The target is a DUF1257 domain-containing protein from Pseudanabaenaceae: MSHFSTLRTKITDAEVLKSSLRDLGITVNTEADVRGYNSQRIRADIVATLEGDYDLGWSRNADGSFDLIADLWGVAKKHNQTELINSINQKYAVNKALTEVKRPGLSNANVKLVLQ

The starting design is a 93-residue minibinder: DNDEFLEWLLKLAKKIVDILEEVMKKAKKAGGKKKVKVESEMTMVMPDPADPKAKKKIPVKVIVEQPPPVAKVTKEEFKDLQKKFAKVAKEMQ

Computed backbone of the complex, before any changes:
């Protein structure tokens, strides 16, 4: 059954990914099923639960990077999948970069970005 | 576009350092007794999902809040921060 696509990503930090999803207002579950076509399910390490019947999932590879796992045609029924994935990737990149500001040698500041 | 996002991230790094220095100045003026908060804005440009030929401008608030600071960001720390931001942006390509 091949309605699920697997796409390699350069995401490596699970906590930053989860934080980024939450910042976008997306419900996050760990060690959960990704919903797909015809009630198919596939297990993933991190799942973004979306409105509708389809989710996005991420699973870590042996090299530490995450693959994105989803039935993207199903996701597209209620979402602009390209915009959603781009927003997640951009939020991840911003949050990952911000971890460098919060390191003890640089600053004790709470730095936060609010995207609209 | 990755080059535009990289440029935006480098501008963000500069904005953060400028605001951190402003927070430290305000915290010193207040005698270290008050929590200091400084906000500033930037604009991110991304593709409009409704029209792939158009671009959408998204306002972003940069908010810095900290307890009383003890140190200024050095030139060396700023350069290192810029390199790290650039690395993250390139990893998203």

The site lies mostly in the target's C-terminal portion: a helical face from N86 to V101, a loop from R103 to N108, and a strand from A109 to L115, with K10 and Q116 nearby. The structures here are all models, and every effect on binding is predicted from them rather than measured. The starting design, our current lead, cannot be placed on the target with confidence.

Round 1 tries I16V+I63L, in the binder's first helix and second strand, and the predicted effect is negative. Both substitutions stay aliphatic, one removing a methyl group and the other moving a branch point. Neither design docks reliably, so contacts offer no explanation.

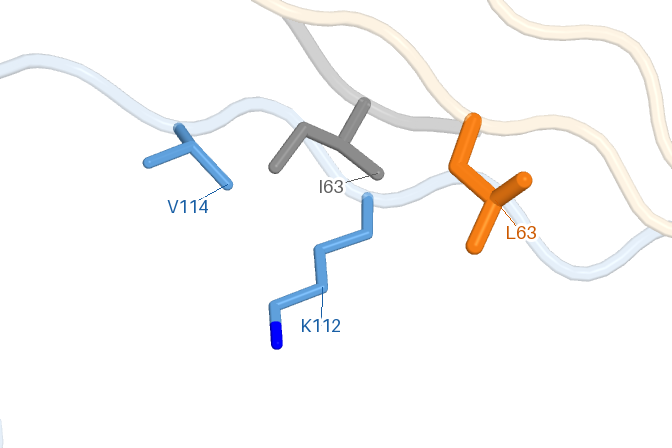
I63L is shown near target K112 and V114, with the old side chain gray, the new one orange and target residues blue. These views use one predicted model apiece and draw its polar contacts as dashes; the discussion ignores those that don't recur across predictions.

In round 2, the loop substitution K72I is computed to be unfavorable. It trades a flexible, charged side chain for a branched hydrophobe, but the binding mode is still undefined and the cause unclear.

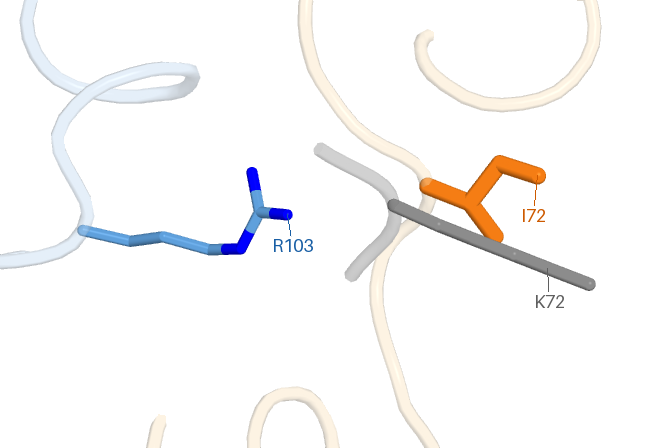
K72I is shown with target R103.

Round 3 combines V60F+L81M+F85W+V88K, and predicted affinity decreases. The set adds bulk to the second strand and both bulk and charge to the second helix. That might disturb the binder's own packing, though there is no trustworthy complex to judge from.

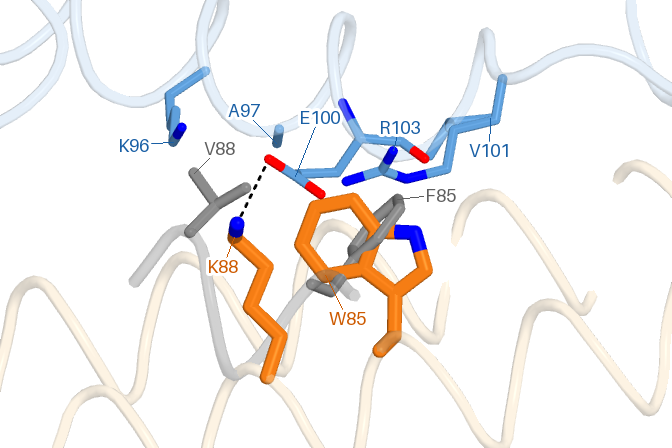
F85W+V88K appears near target K96, A97, E100, V101 and R103, with the old binder laid onto the new pose.

Round 4 introduces P67D+K75P, which is predicted to be strongly advantageous and becomes the current lead. The binder now docks confidently, its first helix against the target's helix and its second strand paired with the target's strand. In the following loop, D67 makes a main-chain hydrogen bond to the backbone of target N108, while P75, in the second helix, has no lasting contact. Replacing proline 67 frees a backbone NH and may let the pairing extend, and the new proline may steady the fold. Their contributions cannot be separated.

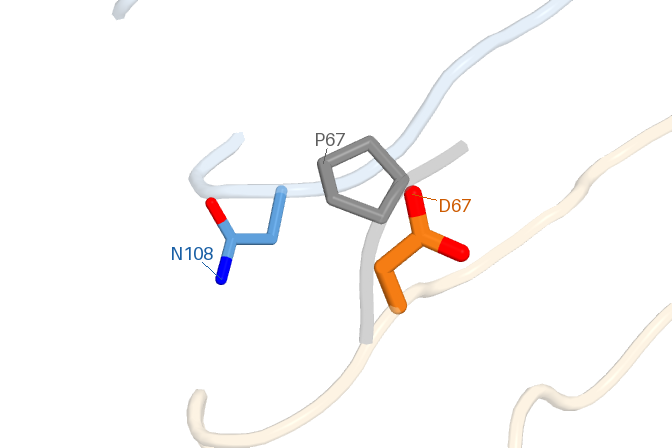
P67D is shown beside target N108.

With D3G+F5I+A13K+L20A in round 5, predicted affinity decreases sharply. In the current lead these first-helix residues all meet the target: D3 against its K10, F5 against Q90 and A93, A13 against A97, and L20 against L106 and V111. The variant no longer docks convincingly. Shrinking hydrophobes, crowding an alanine site and putting glycine in a helix could each contribute.

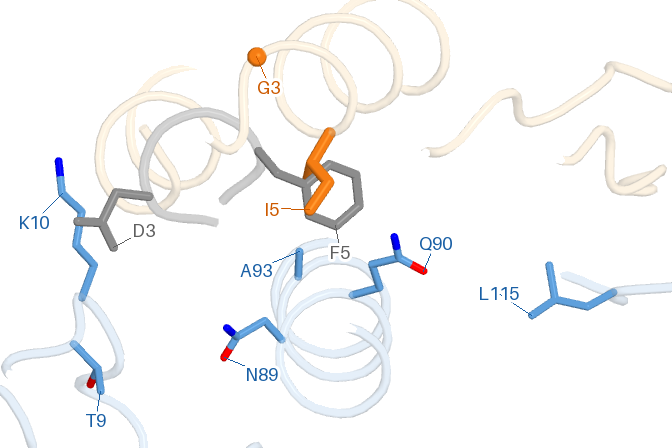
D3G+F5I is shown among target K10, N89, Q90, A93 and L115.

Round 6, L9F+K61L, is predicted to be damaging. Binder L9 rests on target A93 and V94, and phenylalanine also reaches A97. Position 61 keeps its backbone bond to target V114. The binder shifts, however, gaining some contacts while its N2, D3 and L6 lose theirs with target N89, K10 and A93. The larger ring may be levering the start of the helix away.

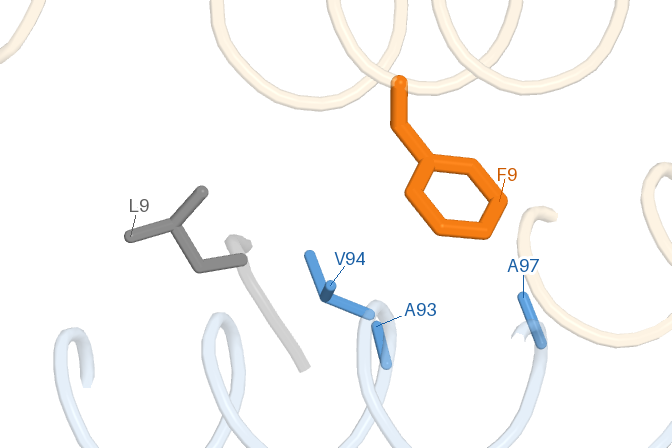
L9F appears against target A93, V94 and A97, with the old binder superimposed on the new pose.

Round 7 tests N2L alone, and the predicted effect is strongly negative. Binder N2 lies against target N89, and with leucine there the whole docking becomes uncertain. A small polar side chain probably suits this amide-rich patch, and asparagine may also help cap the binder's helix, which leucine cannot do.

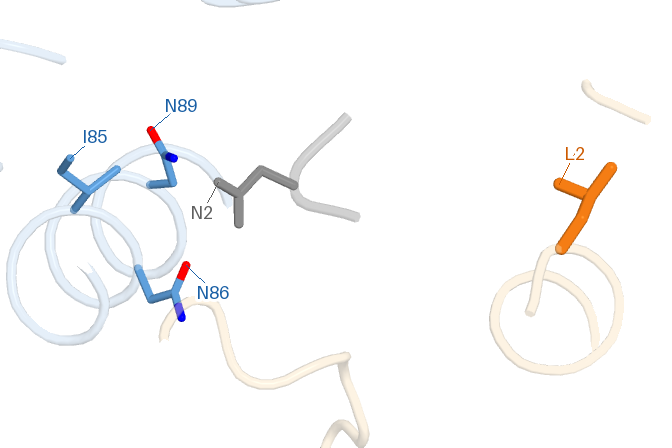
N2L appears near target I85, N86 and N89, with the variant laid onto the earlier pose.

Q66F, in round 8, is computed to be highly favorable and is carried forward. At the end of the second strand, glutamine only grazes target S107 and N108, whereas phenylalanine settles onto A109. An alanine leaves room above it, and the ring plausibly buries that small nonpolar surface. Binder V17 and P68 also pick up target R103 and N108, while I16 and L20 give up target L113 and V111.

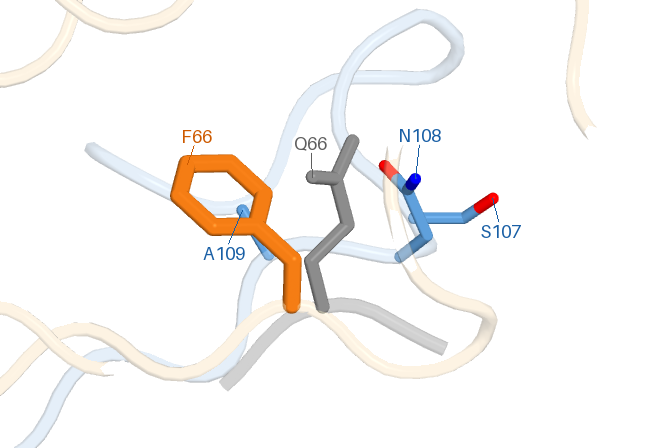
Q66F is shown with target S107, N108 and A109.

Round 9 brings M24N+S40V+K61M+K72I, and predicted affinity increases, making this the current lead. Where binder M24 leans on target N108, asparagine hydrogen-bonds to the backbone of G105 and touches L106. Binder M61 retains the strand pairing, and positions 40 and 72 stay off the interface. In the binder's loop, P68 releases target N108, D67 and P69 gain hydrogen bonds to it, and D67 also bonds to target N110. An amide suits exposed loop backbone, so N24 is a likely contributor, but it is not tested alone.

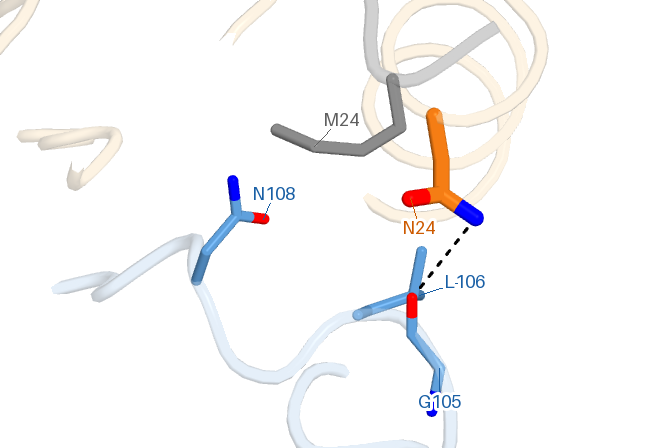
M24N is shown beside target G105, L106 and N108.

For D3L+M61V+I63L+E65H in round 10, the predicted effect is large and negative. Binder position 3 still touches target K10, the strand keeps its backbone bonds to target V114, K112 and N110, and L63 adds packing on K112. Elsewhere, binder N2 loses its hydrogen bond to target N86, and F5 and I16 lose target V94 and V101. Removing acidic side chains near the target's lysines may also cost something. Intact pairing alone appears insufficient.

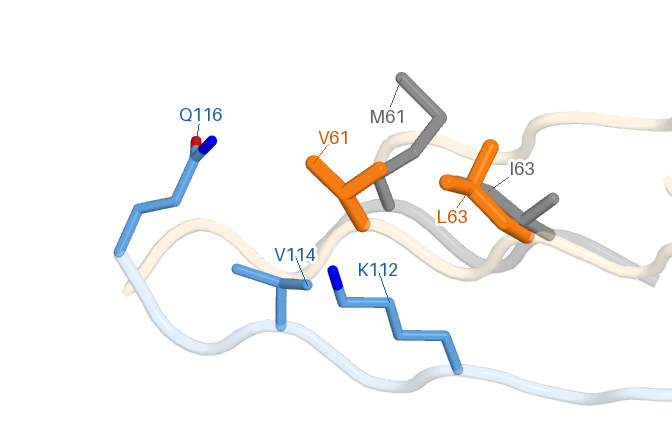
M61V+I63L is shown opposite target K112, V114 and Q116.

Round 11 makes the reversions N24M+I72K, which are computed to be unfavorable. Methionine still touches target L106 but lacks the hydrogen bond to G105, and the binder's loop returns to its earlier contacts through P68. Position 72 has no steady contact either way, and K72I alone is unfavorable in the starting design, so N24 seems the more likely source of the difference.

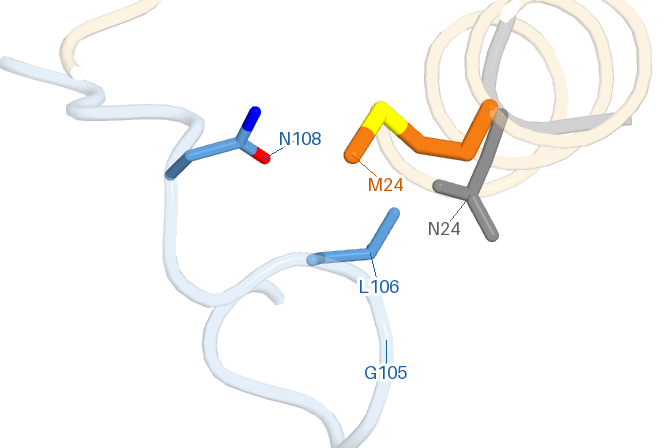
N24M is shown with target G105, L106 and N108.

In round 12, V64Y+F66Y lowers predicted affinity. Binder V64 sits on target V111, but tyrosine reaches instead to L106 and A109, while Y66 stays on target A109. The middle of the binder's first helix gains contacts as N2 and D3 lose theirs. The bulk at 64 may seat the helix differently, although the hydroxyl at 66 could also matter.

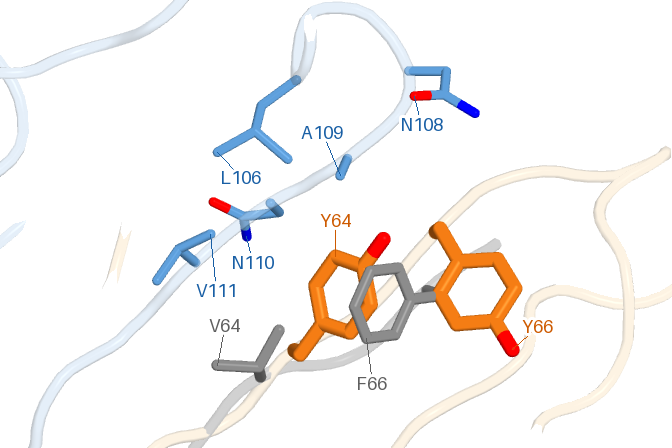
V64Y+F66Y appears near target L106, A109 and V111, with the old binder overlaid on the new pose.

I58L, in round 13, is predicted to be damaging. Early in the second strand, isoleucine just brushes target Q116, and leucine has no persistent partner. Binder F5 and L10 lose target L115 and K96, while new hydrogen bonds form to target Q90. These mixed, indirect changes do not clearly explain the result.

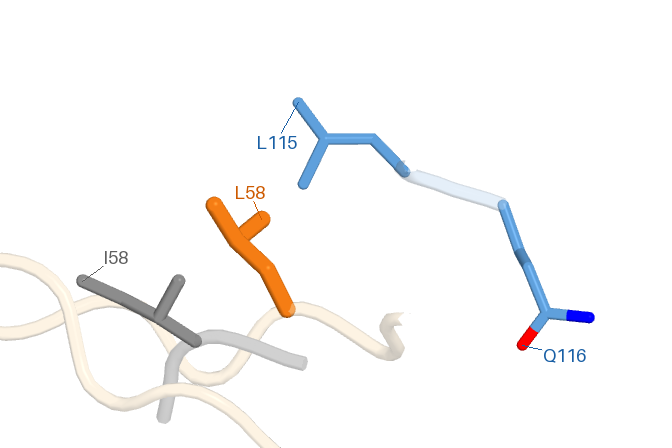
I58L is shown near target L115 and Q116.

Round 14 tries E22D, which is predicted to be tolerated, with essentially no change, and the current lead stays. Neither side chain at this first-helix position engages the target and the charge is conserved, which fits a neutral result.

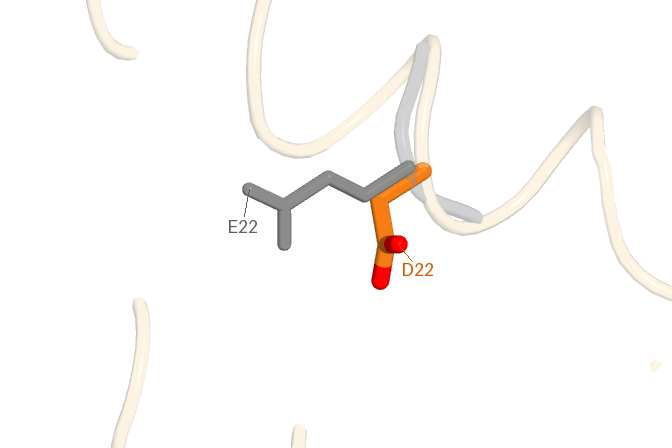
E22D is shown with no target residue close enough to draw.

Round 15 pairs A13E+V60M, and predicted affinity decreases steeply. Binder A13 fits against target A97, whereas glutamate presses on V101 and E100, bringing like charges together. Binder M60 keeps valine's contact with target L115 and adds L113, but binder F5 loses target V94 and L115. Repulsion is a plausible cause, and the longer methionine may also displace F5.

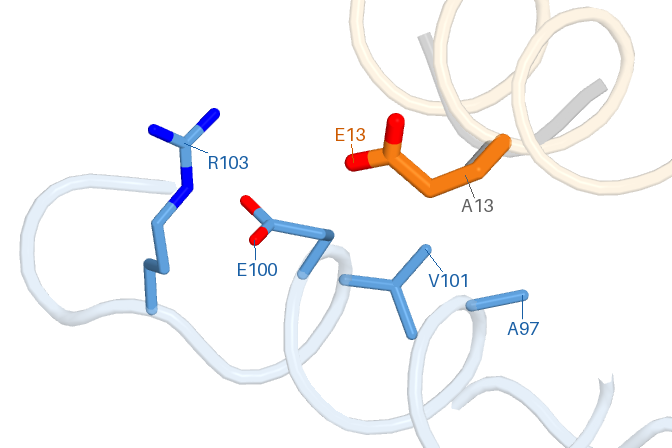
A13E is shown among target A97, E100, V101 and R103.

In round 16, L10V+V62P is computed to be very unfavorable. Binder position 10 moves from target K96 to A97, and position 62 stays on target L113. Proline tends to distort a strand and valine is a poorer helix former than leucine, so both elements may suffer. Binder N2 and F5 lose contacts with the target's helix, and new salt bridges from D18 and E21 to target R103 apparently do not compensate.

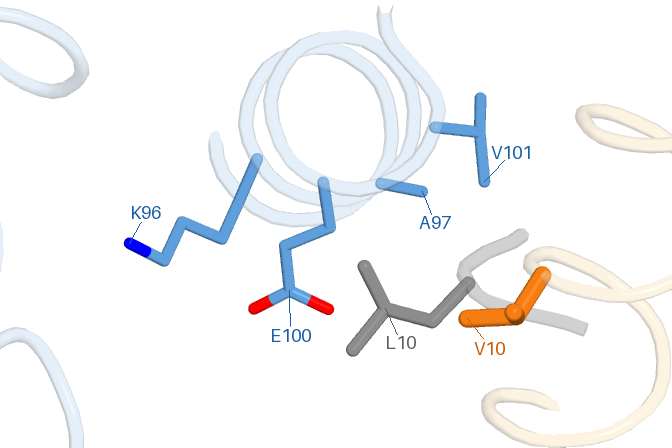
L10V is shown near target K96, A97, E100 and V101.

Round 17, I58L+V70A, has a strongly negative predicted effect. This time L58 lies against target L115 and Q116, while shortening binder V70 removes a glancing contact with target N108. Binder I16, L20 and N24 also lose packing on target V111, A109 and L106. Since the penalty exceeds that of I58L alone, V70 may help support this end of the interface.

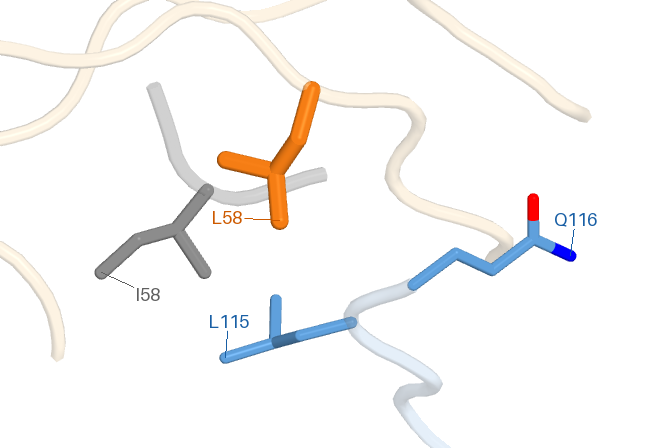
I58L appears beside target L115 and Q116, with the old binder laid onto the new pose.

Round 18 tests L10F+I58R+E65Q+F66H, predicted to be severely damaging. Binder position 10 swaps target K96 for V101, R58 meets target L115, and Q65 keeps the backbone bond to target N110. Histidine 66 leaves target A109 and only skims N108. The binder shifts, and its N2 and D3 lose their contacts. Losing the phenylalanine at 66 probably matters, given round 8, but the other substitutions may share the blame.

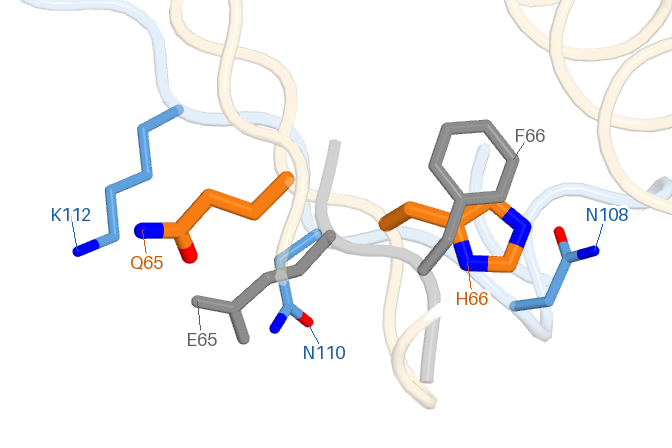
E65Q+F66H appears near target N108, N110 and K112, with the old binder superimposed on the new pose.

The best design overall is the one from round 9, carrying M24N+S40V+K61M+Q66F+P67D+K72I+K75P, with a confidently modelled interface and a large predicted improvement over the start: DNDEFLEWLLKLAKKIVDILEEVNKKAKKAGGKKKVKVEVEMTMVMPDPADPKAKKKIPVMVIVEFDPPVAIVTPEEFKDLQKKFAKVAKEMQ

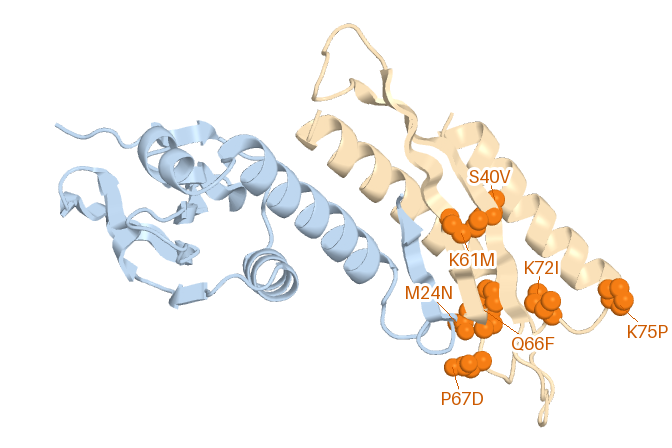
The whole complex is shown with the target pale blue, the binder pale orange and side chains that differ from the start as orange spheres.

The predictions favor a binder that pairs a strand with the target's C-terminal strand and lays a helix alongside. Binder positions 59, 61, 63, 65 and 67 supply backbone bonds to target Q116, V114, K112, N110 and N108. Between them, compact valines at 60, 62 and 64 cover target L115, L113 and V111. Phenylalanine at 66, over target A109, is the clearest individual gain.

Along the binder's helix, the models favor asparagine at 2 beside target N86 and N89, acidic residues at 3 and 7 near target K10, and a hydrophobic face of F5, L6, L9, L10, I16, V17 and L20. Position 13 appears best kept small, and asparagine at 24 can reach the backbone of target G105.

They disfavor leucine at 2 and even the conservative I58L. On the weaker evidence of combined substitutions, they also argue against extra bulk at 9, 10 or 64, long charged residues at 13, proline at 62 or 67, and trimming V70. Contacts gained in one place often come with losses at the start of the helix, so the predictions favor keeping both ends of the interface seated.